Binder design notes: a two-helix minibinder against a carboxymuconolactone decarboxylase-like protein

The target is a carboxymuconolactone decarboxylase-like domain-containing protein, and the sequence used here may be one domain of it.

Target sequence: MYHERIALSAVSPQAVKIIIELDDVLQQEALIDDRLRELVRIRISQINGCAYFLGGRSKELLRLGDTQERLHQLAGWRDSRLFSATERAALALAESMTWLQSEGVSDEEYGEAERLLGPYNLGNLIMTISLCNALDRMCMTARLHPPS

Starting binder, 94 residues: GKKSPKEQLIELLEFKIDANKKRIKHNYKRRKEIKKRIKLLKDAIDESDDDDKNEENEEIIEDFKNNLKTGEKKKAQTKETIVILKKELKAAKS

Co-folded model of the target and the binder:
Amino acid sequence: MYHERIALSAVSPQAVKIIIELDDVLQQEALIDDRLRELVRIRISQINGCAYFLGGRSKELLRLGDTQERLHQLAGWRDSRLFSATERAALALAESMTWLQSEGVSDEEYGEAERLLGPYNLGNLIMTISLCNALDRMCMTARLHPPS
Amino acid sequence: GKKSPKEQLIELLEFKIDANKKRIKHNYKRRKEIKKRIKLLKDAIDESDDDDKNEENEEIIEDFKNNLKTGEKKKAQTKETIVILKKELKAAKS
Repeated sequence: MYHERIALSAVSPQAVKIIIELDDVLQQEALIDDRLRELVRIRISQINGCAYFLGGRSKELLRLGDTQERLHQLAGWRDSRLFSATERAALALAESMTWLQSEGVSDEEYGEAERLLGPYNLGNLIMTISLCNALDRMCMTARLHPPS
Repeated sequence: GKKSPKEQLIELLEFKIDANKKRIKHNYKRRKEIKKRIKLLKDAIDESDDDDKNEENEEIIEDFKNNLKTGEKKKAQTKETIVILKKELKAAKS
């Protein structure tokens, strides 16, 4: 039986508020395409298995004008022709930062991302990826149900 | 002493206005760096006969141009937020 374990917003309301505000700041300051930002966030939640965010983030991607085909192929992006070089670099970075086990982020992968995104976009993306993983961990550990 | 609810609201609105003004300044700095990278890529294209490298650099330039468009949109949204906050501040002071 899958029950919500803890209401983090009740336990630490100011901390939860600040984390949500940080997510808003990163979005407001991002110069990368909003669809690319959502693709990266969806991919992270796919890897982590975080159902809480998958539905909402997928809906937002489509609202921003992306396609069902790209969403359906996202988990297989390495074998897909639907993703640009910049998108592939961002997705590769997101996977490396999410799995962070034996290899971490290689100098080659970091350099390719910096070349295609530039330093400001790369920095914003690194923070976005880190926060997305933190949010996924919080939601999965607390066993949150998707909001209605 | 402690500030009244009206004084607390005024301080919050002033803080939010200042934060949004700083966001516009940072947006400008970020767009300026992107423009510099576009120029470097254009110079590289002008200096090279390598068709494959030049095609890749043109694609990167197009991505950066789209980033500039996104930046202008984000700046406009932030300016709208400032306008709204200033109206709320004026109402709170009256």

Structures and outcomes alike are computed, resting on how a model scores the modelled interface; nothing here has been measured.

The first variant carries two edits in the binder, R to A at position 30 and K to R at position 73. R30, on the first helix, forms a salt bridge with the target's E29, hydrogen-bonds to that residue's backbone, and lies against the target's L31 and Y120. K73, on the second helix, has no steady contact. Predicted affinity is higher, so both edits are carried forward. The new A30 still rests on the target's L31 and Y120, while R73 gains a salt bridge with the target's D34. That new charge pairing may make up for the one lost at E29, though the two edits are not separated.

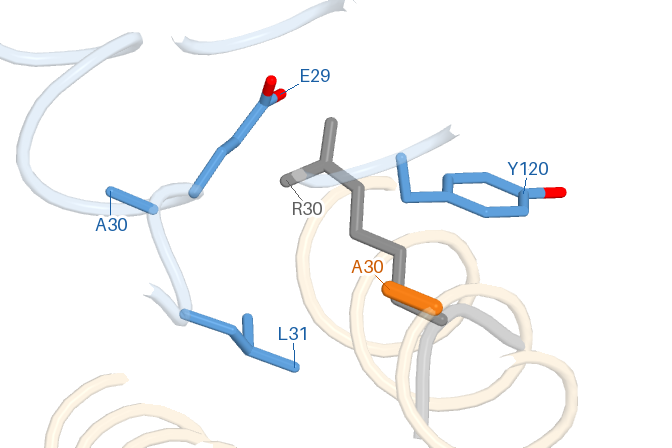
Close-up of R to A at position 30, with the target's E29, A30, L31 and Y120 (old side chain gray, new one orange, target residues blue). Only one of the repeated predictions is pictured each time, with dashes for its possible hydrogen bonds; the discussion ignores those that don't recur across predictions.

The next variant changes E to L at position 33, K to T at position 74 and Q to N at position 77. In the best design so far, E33 lies against the target's P119 and Y120. K74 forms a salt bridge with the target's D34 and hydrogen-bonds to the backbone of Q27 and A30, and Q77 only brushes Q28. Predicted affinity is lower, and the edits are dropped. L33 keeps Y120 but not P119, T74 retains just a light touch on Q28, and N77 reaches nothing steadily. Threonine is short and uncharged, so it cannot replace lysine's salt bridge, a plausible part of the loss.

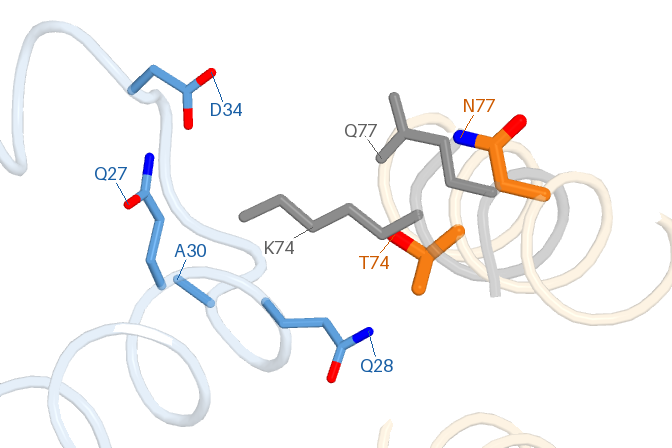
Close-up of K to T at position 74 and Q to N at position 77, with the target's Q27, Q28, A30 and D34.

Now two polar residues on the second helix change: D to E at position 63 and N to Q at position 67. D63 hydrogen-bonds to the target's T86. N67 hydrogen-bonds to the backbone of the target's L31 and to N121, and also sits against L31. This variant has lower predicted affinity, so neither edit is kept. E63 merely grazes T86, and Q67 trades its bond to the L31 backbone for one to the L116 backbone. Each new side chain has the same chemistry but is one carbon longer, which probably fits these spots less well.

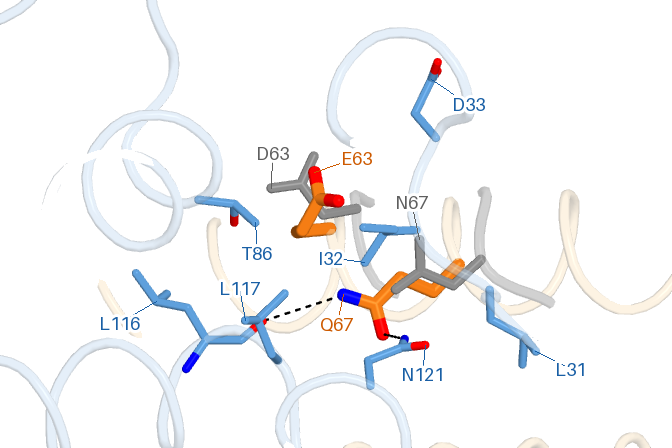
Close-up of N to Q at position 67 and D to E at position 63, with the target's L31, I32, D33, T86, L116, L117 and N121.

Another variant puts leucine at two places, F to L at position 64 and K to L at position 74. F64 lies against the target's L116 and L117; K74 has the D34 salt bridge and backbone hydrogen bonds already described. Predicted affinity is much lower, and the best design so far stands. L64 has only faint contact with L117 and N121, and L74 has only faint contact with Q28, A30 and L31. The likely cost is lost aromatic surface at 64, lost charge at 74, or both.

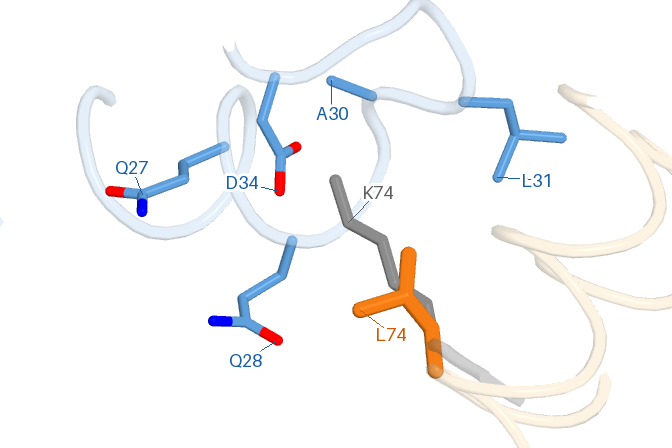
Close-up of K to L at position 74, with the target's Q27, Q28, A30, L31 and D34.

Three edits come next: R to G at position 23, D to A at position 46 and Q to E at position 77. R23 rests against the target's Q28, D46 touches nothing steadily, and Q77 brushes Q28. Predicted affinity is essentially unchanged, and the edits are not adopted. G23 has no side chain to offer and makes no steady contact, but E77 now hydrogen-bonds to Q28. One may offset the other; either way, R23 does not look essential here.

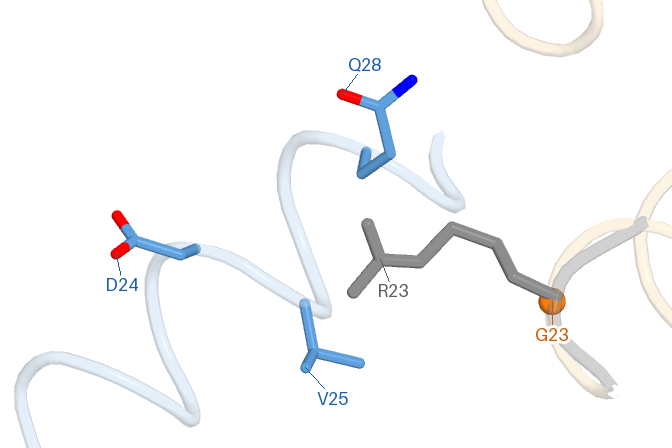
Close-up of R to G at position 23, with the target's D24, V25 and Q28.

The following variant has K to R at position 29, R to Q at position 37 and T to P at position 70. K29 lies against the target's Y120. R37 pairs with the target's E114 through a salt bridge and a hydrogen bond to its backbone, and T70 sits on L31. Predicted affinity falls a great deal, so nothing is kept. R29 holds its place on Y120, but Q37 only skims P119 and P70 touches nothing steadily. N67 also loses its hydrogen bonds to L31 and N121. Glutamine has no charge to pair with E114, and proline tends to disturb a helix; the variant cannot say which matters more.

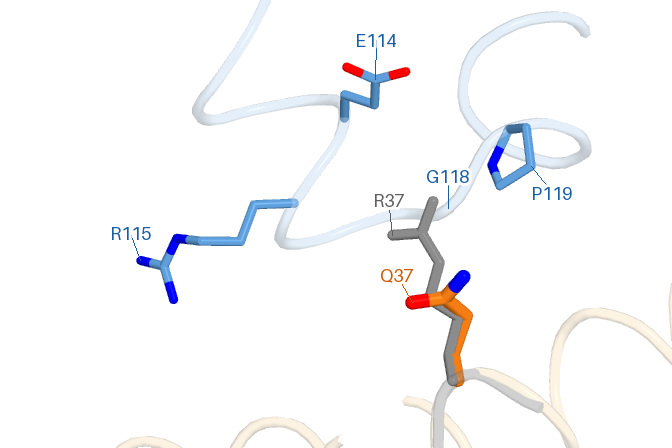
Close-up of R to Q at position 37, with the target's E114, R115, G118 and P119.

Two tyrosines are then tried, I to Y at position 60 and R to Y at position 73. I60 rests on the target's L116, and R73 holds the salt bridge with D34. The result is lower predicted affinity, and the best design so far is unchanged. Y60 stays on L116 and adds A85, but Y73 makes no steady contact, and the neighboring E56 loses its salt bridge with the target's R115. Losing two charge pairings may outweigh the extra contact at A85.

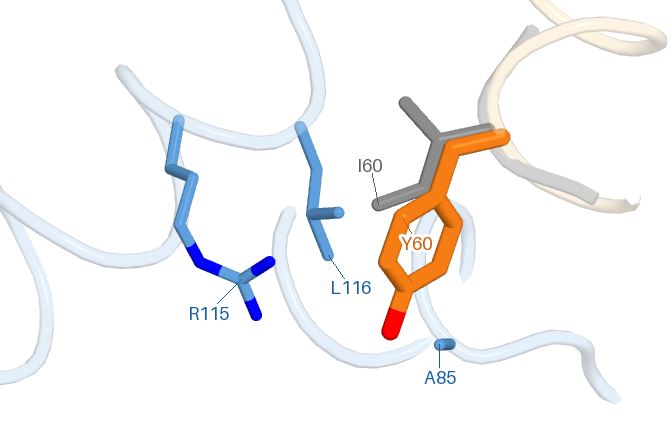
Close-up of I to Y at position 60, with the target's A85, R115 and L116.

This variant combines R to L at position 37, E to Q at position 56 and F to V at position 64. R37 is paired with the target's E114, E56 with R115, and F64 covers L116 and L117. Predicted affinity is much lower, and all three edits are discarded. L37 moves onto L116, Q56 has no steady contact, and V64 just grazes L116. Two salt bridges and much of an aromatic contact vanish together, so the blame cannot be divided.

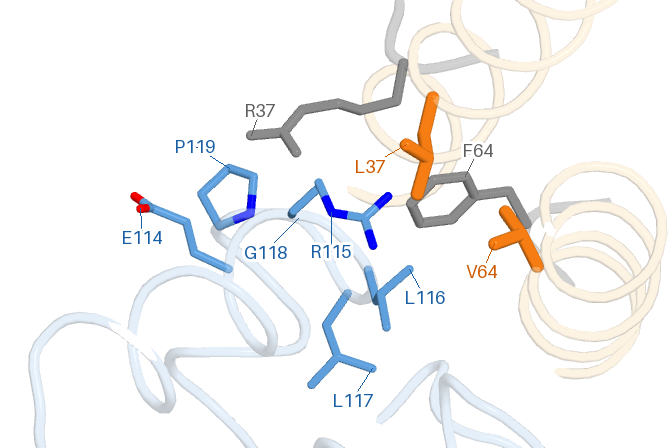
Close-up of R to L at position 37 and F to V at position 64, with the target's E114, R115, L116, L117, G118 and P119.

Methionine now replaces two charged residues, E to M at position 33 and K to M at position 74. E33 lies on the target's P119 and Y120, and K74 has its salt bridge with D34 and its backbone hydrogen bonds. Predicted affinity is about the same, and the edits are not taken up. M33 keeps both of its neighbors, whereas M74 has only light contact with Q27, Q28, A30 and L31. The contacts do not fully explain why losing K74's polar bonds costs so little here; a nonpolar side chain beside P119 and Y120 may compensate.

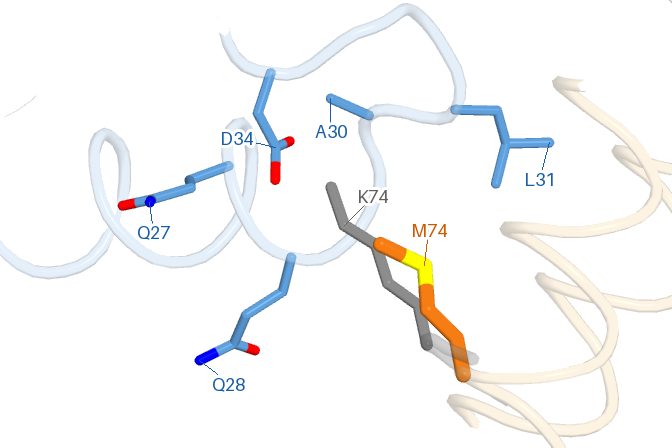
Close-up of K to M at position 74, with the target's Q27, Q28, A30, L31 and D34.

The next three edits are N to R at position 20, R to I at position 23 and T to N at position 70. N20 has no steady contact, R23 rests on the target's Q28, and T70 sits on L31. Predicted affinity is higher, and this variant becomes the best design so far. R20 forms a salt bridge with the target's E21 and a hydrogen bond to Q28, I23 reaches V25 as well as Q28, and N70 hydrogen-bonds to the backbone of L31 and I32. All three new side chains add contacts that suit their chemistry, so the gain may be shared.

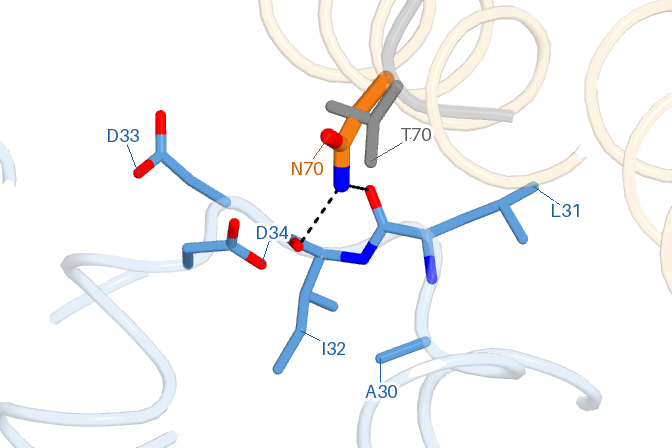
Close-up of T to N at position 70, with the target's A30, L31, I32, D33 and D34.

Next come F to H at position 15 and D to N at position 63. F15 lies against the target's E21, and D63 hydrogen-bonds to T86. Predicted affinity barely moves, and the edits are left out. H15 loses its contact, N63 still sits against T86 without the hydrogen bond, and R20 lets go of E21 and Q28. The contacts alone would suggest a loss, so this result remains unexplained.

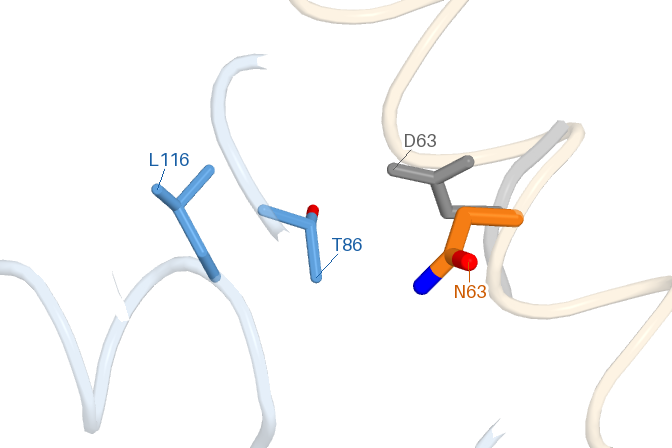
Close-up of D to N at position 63, with the target's T86 and L116.

Two phenylalanines follow on the first helix, L to F at position 12 and H to F at position 26. L12 has no steady contact, while H26 rests on the target's E29 and Y120. Predicted affinity is higher, and both edits are carried forward. F12 now covers the target's K17 and E21, and F26 keeps the same two neighbors as the histidine. The new contact at 12 is the clearer change, although the variant does not isolate it.

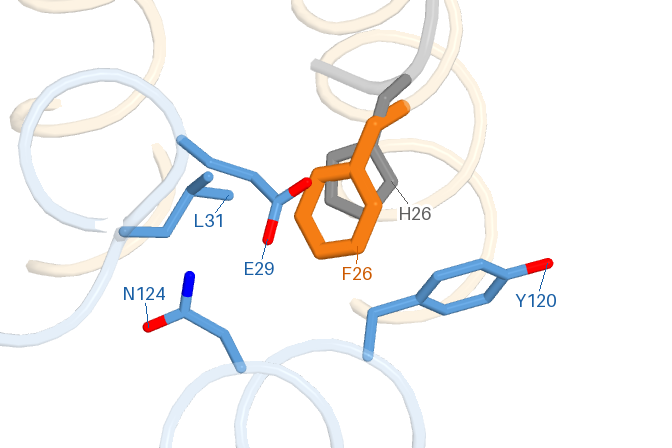
Close-up of H to F at position 26, with the target's E29, L31, Y120 and N124.

Two arginines then become lysines, R to K at positions 20 and 31. R20 has the salt bridge with the target's E21 and the hydrogen bond to Q28; R31 only brushes L31. Predicted affinity is lower, and the arginines stay. K20 keeps Q28 but loses the salt bridge, K31 is little changed, and F12 and K16 both come away from E21. Lysine has the same charge but a smaller polar end, which may hold E21 less well.

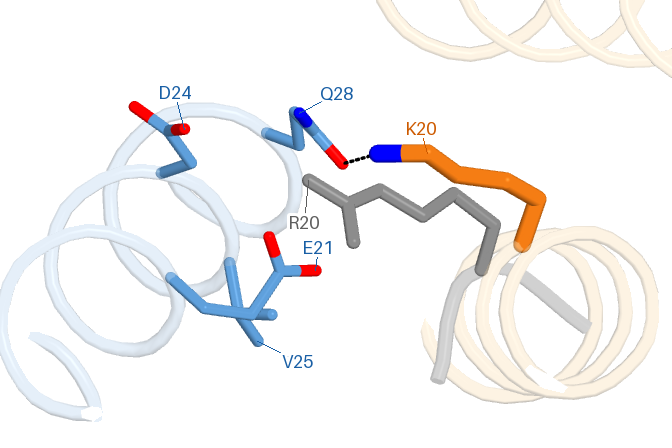
Close-up of R to K at position 20, with the target's E21, D24, V25 and Q28.

Another variant has K to R at position 16, F to A at position 26 and A to K at position 44. K16 lies against the target's E21, F26 against E29 and Y120, and A44 touches nothing steadily. Predicted affinity is about the same, so the best design so far stays. R16 adds a salt bridge with E21, A26 retains only a trace of contact with Y120, and K44 remains idle. The new salt bridge may offset the lost aromatic surface.

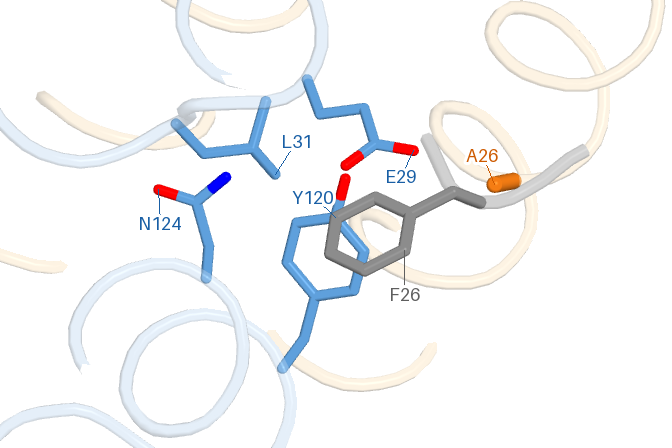
Close-up of F to A at position 26, with the target's E29, L31, Y120 and N124.

The last variant has K to R at position 16, I to L at position 60 and T to L at position 81. K16 rests on the target's E21, I60 on L116, and T81 hydrogen-bonds to Q28. Predicted affinity is again essentially level, and nothing is adopted. R16 gains a salt bridge with E21, L60 stays on L116, and L81 only grazes Q28. Isoleucine and leucine are similar in size and greasiness, which fits the small effect.

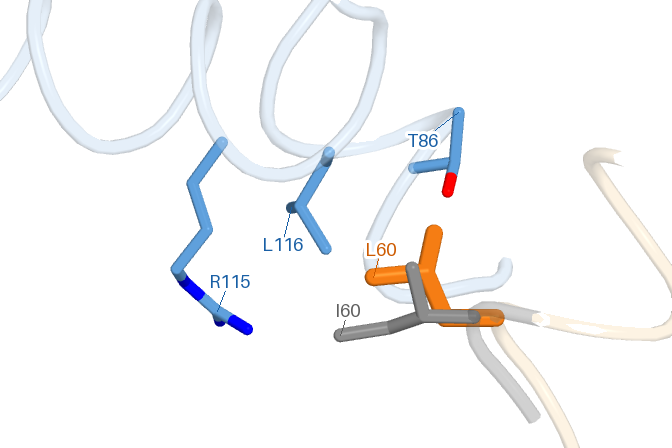
Close-up of I to L at position 60, with the target's T86, R115 and L116.

The overall best is therefore the design with the two phenylalanines at 12 and 26, which also carries R20, I23, A30, N70 and R73. Its predicted affinity is far higher than the starting design's, and the model is confident in its interface, but whether it binds is unknown.

Final binder: GKKSPKEQLIEFLEFKIDARKKIIKFNYKARKEIKKRIKLLKDAIDESDDDDKNEENEEIIEDFKNNLKNGERKKAQTKETIVILKKELKAAKS

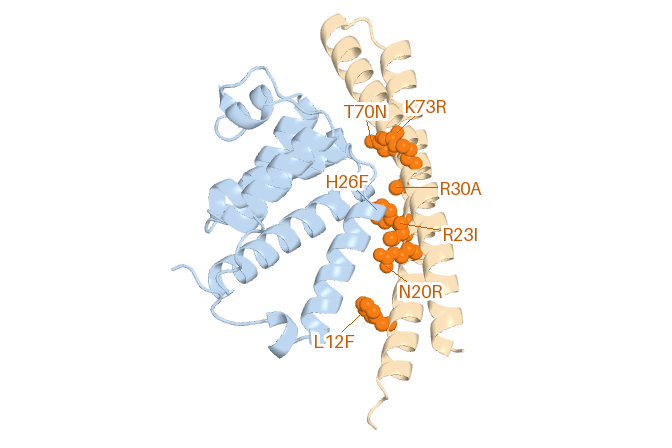
The whole final complex, with the target in pale blue, the binder in pale orange, and the side chains that differ from the start as orange spheres.

What does this target want from a binder? On the first helix, the predictions favor arginine at 20, facing the target's E21 and Q28, and a variant with lysine there does worse. Isoleucine at 23 and phenylalanine at 12 arrive with gains, but neither is tested alone. Small alanine at 30 suits L31 and Y120. Position 26 is less certain, since alanine there costs nothing visible alongside other edits. Arginine at 37 looks valuable opposite E114: both variants that replace it fall far, though always with other changes.

On the second helix, keep phenylalanine at 64 against L116 and L117, as both variants with a smaller side chain there do much worse. Position 60 wants a mid-sized greasy residue; leucine is tolerated, while tyrosine appears in a weaker variant. Asparagine fits at 67 and 70, near L31, and proline at 70 is best avoided. Lysine at 74 is a sensible default near D34, yet methionine is tolerated in one pairing, so its salt bridge is not proven essential. Arginine at 73 can also pair with D34. Overall, the predictions favor positive charge opposite E21, D34 and E114, greasy or aromatic surface on L116 and L117, and caution about trading either away.